# Fitting a nanobody to a DUF7793 domain-containing protein

The site on this DUF7793 domain-containing protein mixes greasy and charged helical side chains with loops that offer backbone hydrogen bonds. A binder must cover the nonpolar patches without leaving polar groups cut off from both water and partners.

Target sequence: MDEASTVTCTFRRDAQGVVHAVMRAGCEMTLADAKENVAMIFALGSSQRSRVLVDMRGVRSQTRDARQYFAGAEAEKATLAVALLIGSPVSRVLANFFLRLSPQRIPTALFTDEEAAIVWLVEQQA

Starting binder, a nanobody: QVQLVETGGGLVQPGGSLRLSCTASGFTGSIEDGTWYRQAPGKQRELVAVIIGESGYTNYTDSVRGRFTISRDNTKNMVYLQMNSLKPEDTAVYYCNVNLSPSWGQGTQVTVSS

A model of the two together, with the target as the first chain:
Amino acid sequence: MDEASTVTCTFRRDAQGVVHAVMRAGCEMTLADAKENVAMIFALGSSQRSRVLVDMRGVRSQTRDARQYFAGAEAEKATLAVALLIGSPVSRVLANFFLRLSPQRIPTALFTDEEAAIVWLVEQQA
Amino acid sequence: QVQLVETGGGLVQPGGSLRLSCTASGFTGSIEDGTWYRQAPGKQRELVAVIIGESGYTNYTDSVRGRFTISRDNTKNMVYLQMNSLKPEDTAVYYCNVNLSPSWGQGTQVTVSS
């Protein structure tokens, strides 16, 4: 299984092992959505930590507890490095919130160019 | 510490059925997420089926869609994989995972042969 979806995201794992999590257009994420999305990333990563591209360009909102969950210890179990792909003022605000809360041991960076984000991700050490 | 025990594997003829069970212990709360993987000799472990979240959203790899069904029973802390219409290419060791566990069980062997 290299492709999957949840209510708020679509997912694929590419040939380089990067998990792409694409937020659906207009999605409003709750804590339940955050938990489901992290679990899907973990499953696609074979129950290991992955390099993750999070395409936030479609997001409309995330609740406070959802934002905290993405930056918390449970979400960390699924990630080696996170690239946040932004495009709207909302996505920029939410991505910056995540960046400020992210554990320092998880490399995290913001991008407006998907190809640059992937290049950066594959260079992060396991 | 989460402990996972897979059971229900065996030798079966093509077209047969098996039901795999995953017993999970050593965690608090209920099963929120369950997964099944399989690994054939000389191949990488592949994701077979997921059951995710309170809603119980399910998904399957294309080669098993319509033949396999994942389910869970939170009263018993169990995850199941019902495997119907088995084919030789389903031959593998099957592993489960629950709730973002870093642990693996020993797996259960499924062999489909005439």

Numbering is sequential along each chain and follows no antibody scheme. All structures and outcomes here are computed from models of the interface, not measured.

## 1. Pro102Thr

Should the Pro102Thr mutant bind worse than the starting design?

Prediction: No, it should bind better, and the replacement is kept. Neither side chain at this CDR3 position holds a steady target contact, so contacts do not explain the gain. Removing proline may relax the loop.

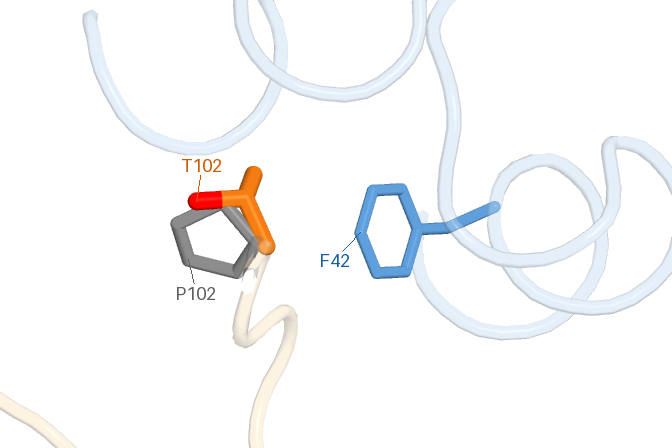
Pro102Thr near target Phe42, with the old side chain gray, the new one orange and target residues blue. Here and below, any dashes link polar atoms that lie close in one sampled model; the text follows the consensus of the predictions, so the two can differ.

## 2. Leu100Tyr

Is Leu100Tyr predicted to improve on the best design so far?

Prediction: No, it is a large step backward. In CDR3, leucine rests against target Ala39, Phe42 and Glu74, whereas the tyrosine mutant cannot be placed reliably. Its ring may be too large for this patch.

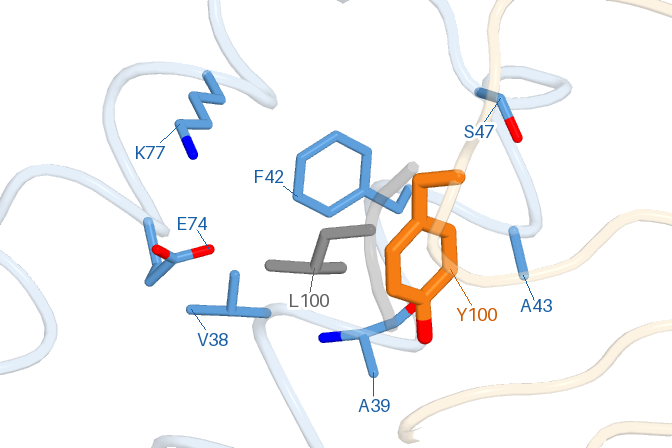
Leu100Tyr among target residues including Ala39, Phe42 and Glu74.

## 3. Asp33Tyr

Should Asp33Tyr count as a gain-of-binding mutant?

Prediction: No, it is expected to lose binding. This CDR1 position keeps its contact with target Ala39 and adds Lys35. The added contact does not explain the loss, though bulk may be unwelcome here.

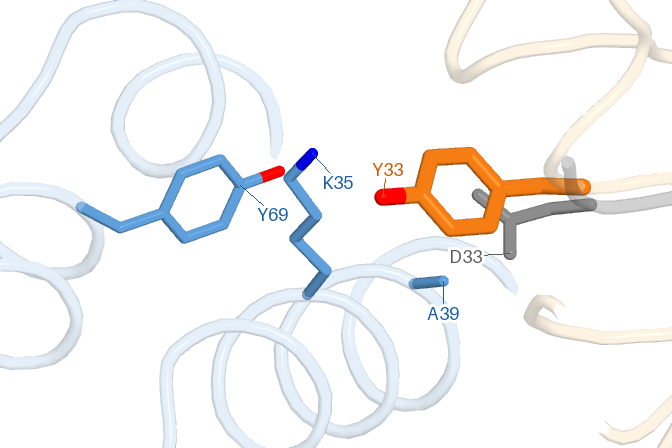
Asp33Tyr with target Lys35, Ala39 and Tyr69.

## 4. Ser101Asn

Should Ser101Asn bind worse than the best design so far?

Prediction: No, it should bind better, and it is carried forward. Both side chains only graze target Phe42 and Ser47. However, binder Thr102 now meets Phe42, and binder Leu100 trades target Ala39 for Lys77, suggesting that CDR3 settles differently.

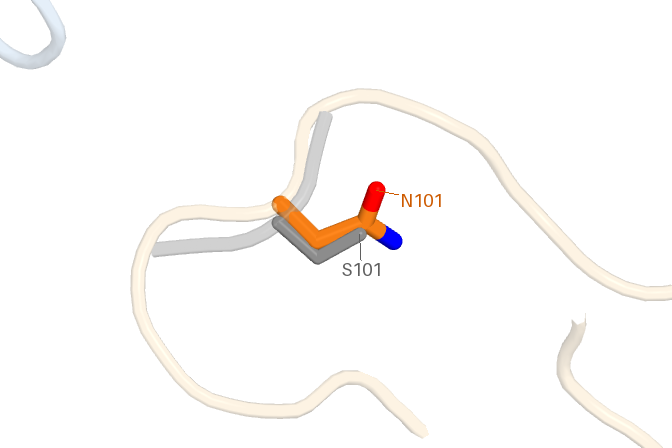
Ser101Asn, with no target residue near enough to draw.

## 5. Leu100Asp

Is the Leu100Asp mutant predicted to be an improvement?

Prediction: No, it is far worse. Leucine lies against target Phe42, Glu74 and Lys77, while aspartate leaves the binding arrangement uncertain. A short, negative side chain probably suits neither the aromatic ring nor the glutamate.

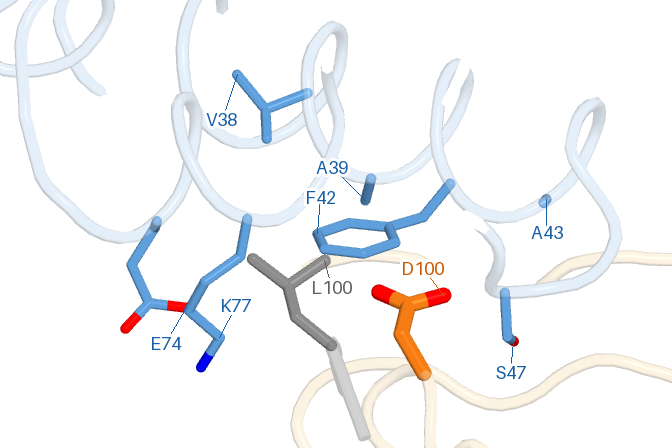
Leu100Asp among target residues including Phe42, Glu74 and Lys77.

## 6. Leu100Ile

Should Leu100Ile be expected to gain binding?

Prediction: No, modelled binding is about the same, so leucine stays. Isoleucine retains target Phe42 and Lys77 and exchanges Glu74 for Val38 and Ala39, while binder Glu32 gains a salt bridge to target Lys35. The patch seems to accept either aliphatic shape.

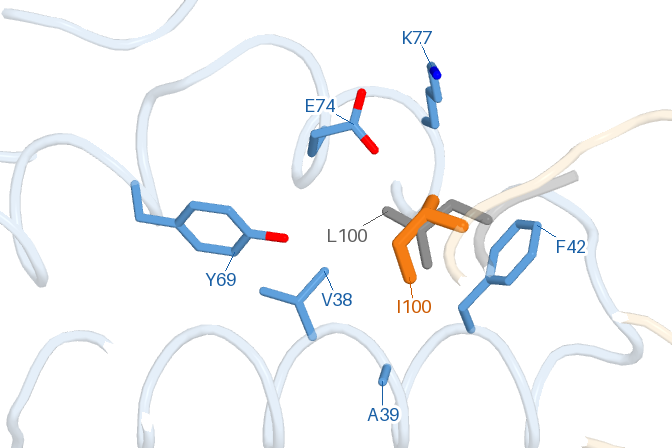
Leu100Ile with target Val38, Ala39, Phe42, Tyr69, Glu74 and Lys77.

## 7. Asn101Asp

Should the Asn101Asp mutant bind less well?

Prediction: Yes, it should bind worse than the best design so far. Either residue only brushes target Phe42 and Ser47. Binder Leu100 regains target Ala39, but binder Asn97 loses its hydrogen bond to Ser47, so the new charge may unsettle the loop.

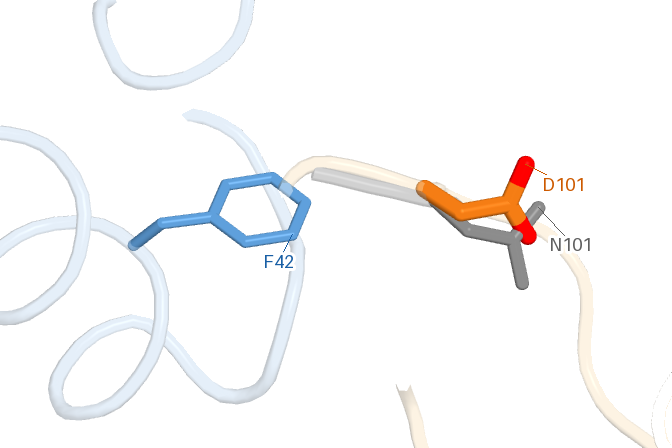
Asn101Asp near target Phe42.

## 8. Tyr57Arg

Is Tyr57Arg predicted to improve on the best design so far?

Prediction: Yes, it is an improvement, and it is kept. In CDR2, tyrosine touches target Ser5 and Met40 and hydrogen-bonds to the Ser5 backbone. Arginine instead lies along target Thr6 and Val7.

Its neighbours take over the vacated contacts: binder Val50 meets Met40, and binder Asn59 bonds to the Ser5 backbone and touches target Ala4. This wider coverage of the target's N-terminal loop may explain the gain.

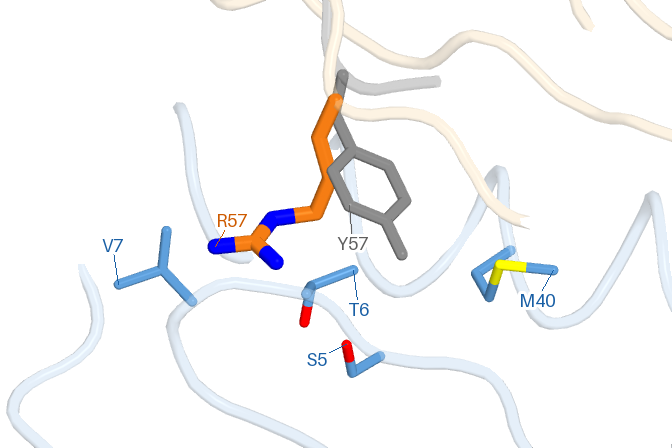
Tyr57Arg with target Ser5, Thr6, Val7 and Met40.

## 9. Arg57Leu

Should Arg57Leu count as a gain-of-binding mutant?

Prediction: No, a large loss is expected. Leucine keeps target Thr6 but gives up Val7, and the design suffers even though binder Asp62 no longer sits near the like-charged target Asp2. Arginine's reach, or its charge near an acidic surface, may matter.

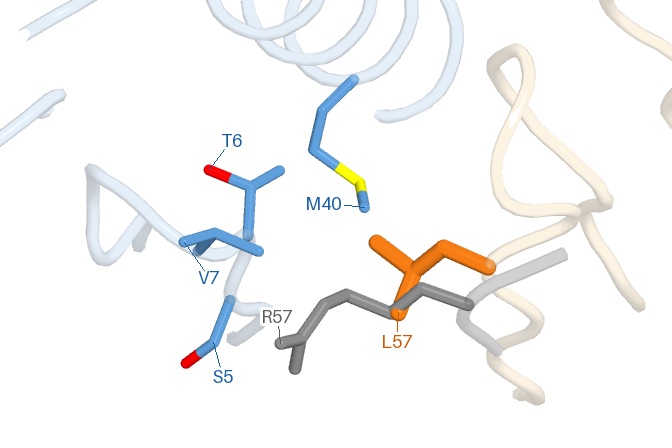
Arg57Leu with target Ser5, Thr6, Val7 and Met40.

## 10. Asn59Met

Should Asn59Met bind worse than the best design so far?

Prediction: Yes, it should bind worse. Methionine retains target Ala4 and Met40 but loses Met1 and the hydrogen bond to the Ser5 backbone. Binder Val50 also leaves Met40. Nonpolar contact apparently cannot make up for the amide's bond.

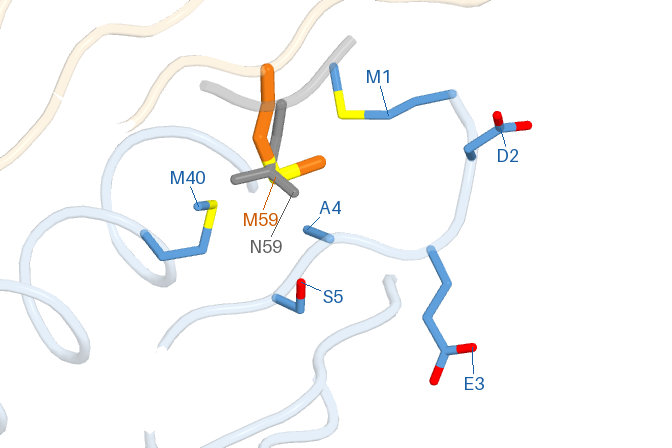
Asn59Met with target Met1 through Ser5, and Met40.

## 11. Gly53His

Is the Gly53His mutant predicted to be an improvement?

Prediction: No, it is a step backward. This CDR2 glycine skims target Glu36, while histidine finds no lasting partner. Binder Glu54 and Ser55 gain contacts with Glu36, but binder Trp104 loses target Ser46. Adding a side chain may shift how the nanobody sits.

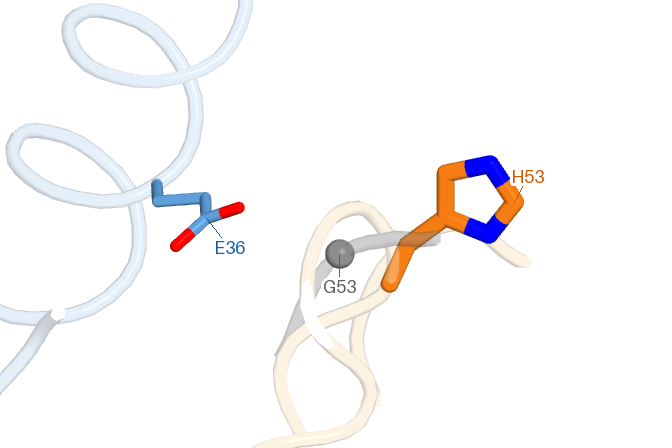
Gly53His near target Glu36.

## 12. Glu54Asn

Should Glu54Asn be expected to gain binding?

Prediction: No, the computed effect is neutral, so glutamate stays. Both residues make only glancing contact with target Glu36, probably too little for removing the charge to matter.

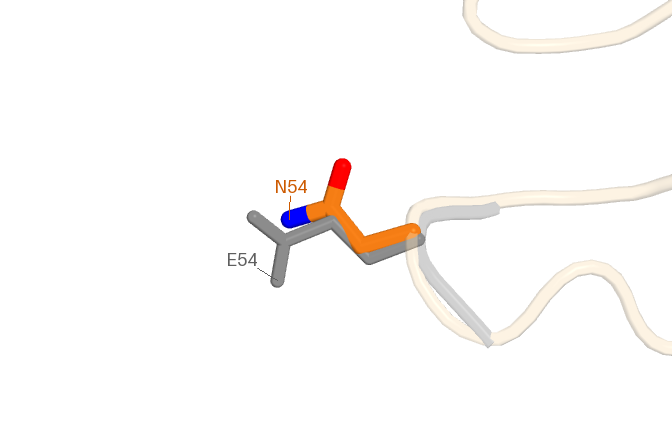
Glu54Asn, with no target residue close enough to show.

## 13. Gly53Phe

Should the Gly53Phe mutant bind less well?

Prediction: Yes, it should bind far worse. Glycine's light touch on target Glu36 gives way to no steady contact. Binder Arg57 gains salt bridges to target Asp33 and Glu36 but leaves Thr6. Binder Tyr37 loses its bond to the target Ser47 backbone, and binder Asn59 loses target Met1. The ring seems to disturb the wider interface.

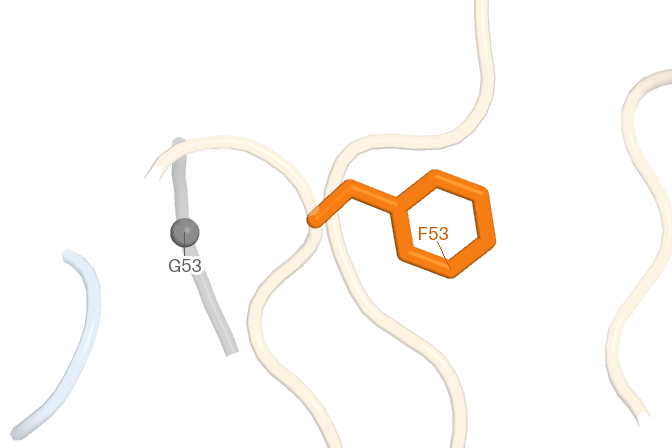
Gly53Phe, with the old binder laid onto the new pose and no target residue near enough to draw.

## 14. Gly53Tyr

Is Gly53Tyr predicted to improve on the best design so far?

Prediction: No, it is a large setback. Where glycine grazes target Glu36, tyrosine holds nothing steadily. Binder Arg57 again pairs with Glu36, and binder Asn59 again loses target Met1. The loop may need glycine's small size or backbone freedom.

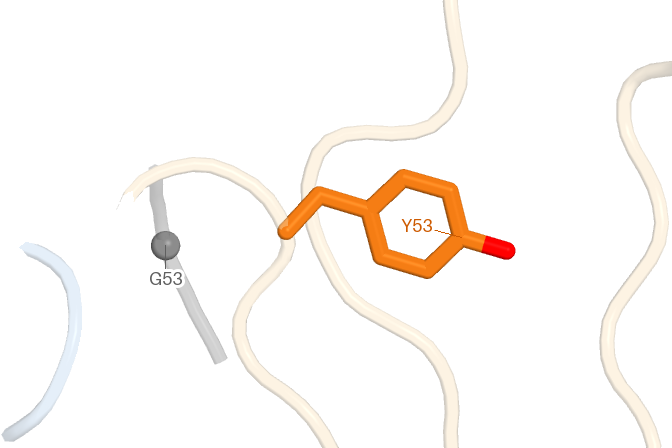
Gly53Tyr, with the old binder overlaid on the new pose and no target residue close enough to show.

## 15. Asn59Ile

Should Asn59Ile count as a gain-of-binding mutant?

Prediction: No, it is expected to lose binding. Isoleucine keeps only target Met1, giving up Ala4, Met40 and the Ser5 backbone bond, and binder Val50 loses Met40 too. As with methionine, the missing amide is a likely cause.

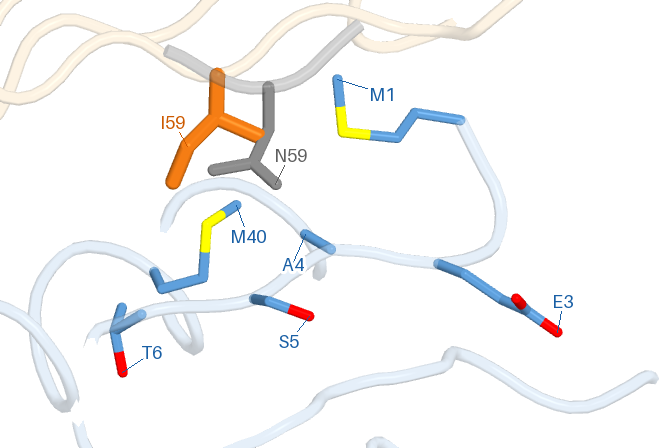
Asn59Ile among target residues including Met1, Ala4, Ser5 and Met40.

## 16. Leu100Pro

Should Leu100Pro bind worse than the best design so far?

Prediction: Yes, it should bind far worse. Proline loses leucine's hold on target Phe42, Glu74 and Lys77. Binder Asp33 also leaves target Ala39, and binder Tyr37 loses its hydrogen bonds to target Ser47. Proline's constrained backbone may bend CDR3 away.

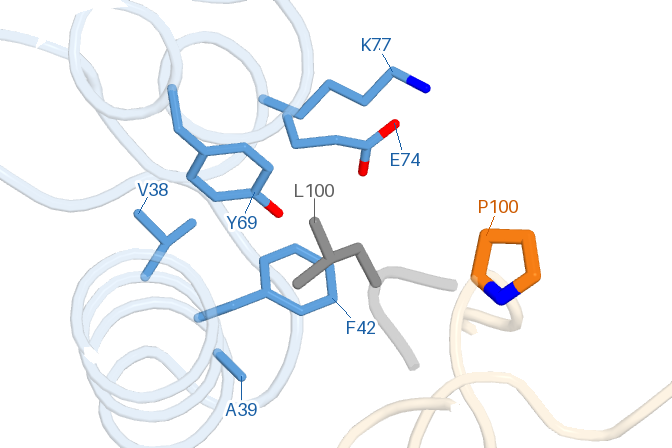
Leu100Pro among target residues including Phe42, Glu74 and Lys77.

## 17. Thr102Asp

Is the Thr102Asp mutant predicted to be an improvement?

Prediction: No, it is roughly equal, so threonine stays. Threonine leans on target Phe42, whereas aspartate only brushes Phe42 and Ser47, and binder Trp104 loses target Ser46. This tolerance suggests that the earlier gain here comes from removing proline.

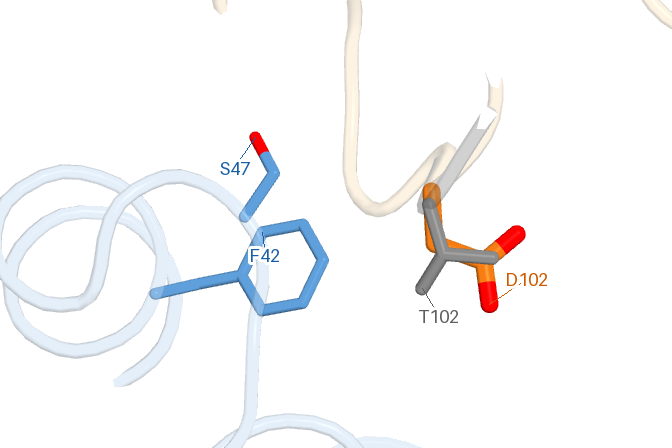
Thr102Asp with target Phe42 and Ser47.

## 18. Asp33Asn

Should Asp33Asn be expected to gain binding?

Prediction: No, modelled binding is about the same, so aspartate stays. Both side chains touch target Ala39. Given the loss with tyrosine, size seems to matter more than charge here.

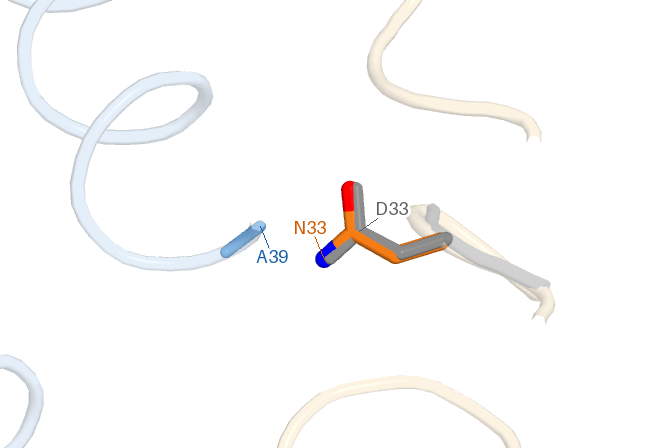
Asp33Asn with target Ala39.

## What this target wants

The best design overall carries Tyr57Arg, Ser101Asn and Pro102Thr. It is predicted to bind far better than the start, with a confidently modelled interface.

Final sequence: QVQLVETGGGLVQPGGSLRLSCTASGFTGSIEDGTWYRQAPGKQRELVAVIIGESGRTNYTDSVRGRFTISRDNTKNMVYLQMNSLKPEDTAVYYCNVNLNTSWGQGTQVTVSS

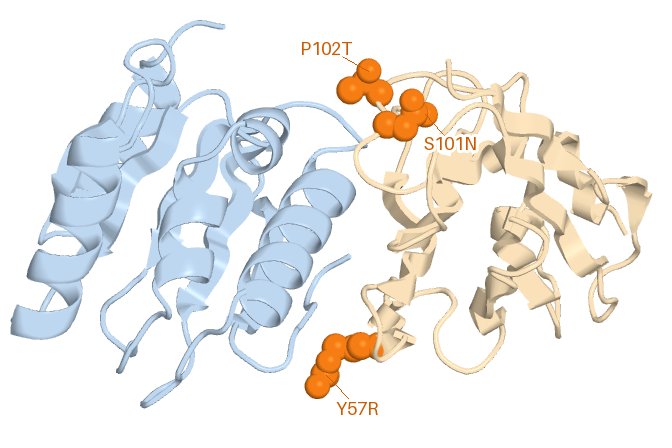
The whole final complex, with the target pale blue, the binder pale orange and side chains that differ from the start as orange spheres.

The modelled interface rests partly on binder residues that are never varied here. Tyr37 and Asn97 hydrogen-bond to target Ser47, with binder Trp104 alongside. Binder Leu47, Val50 and Ile52 together cover target Ala39, Met40, Ala43 and Leu44.

In CDR3, the predictions favor leucine or isoleucine at position 100 against target Phe42, asparagine at 101, and threonine or aspartate in place of proline at 102. In CDR2, they favor glycine at 53, arginine at 57 along target Thr6 and Val7, and asparagine at 59 to bond with the target backbone. In CDR1, they favor a small polar residue at 33.

The predictions argue against rings at 33 and 53, leucine at 57, nonpolar replacements at 59, aspartate at 101, and tyrosine, aspartate or proline at 100. Overall, they favor aliphatic side chains against the target's helical patch and polar partners along its loops.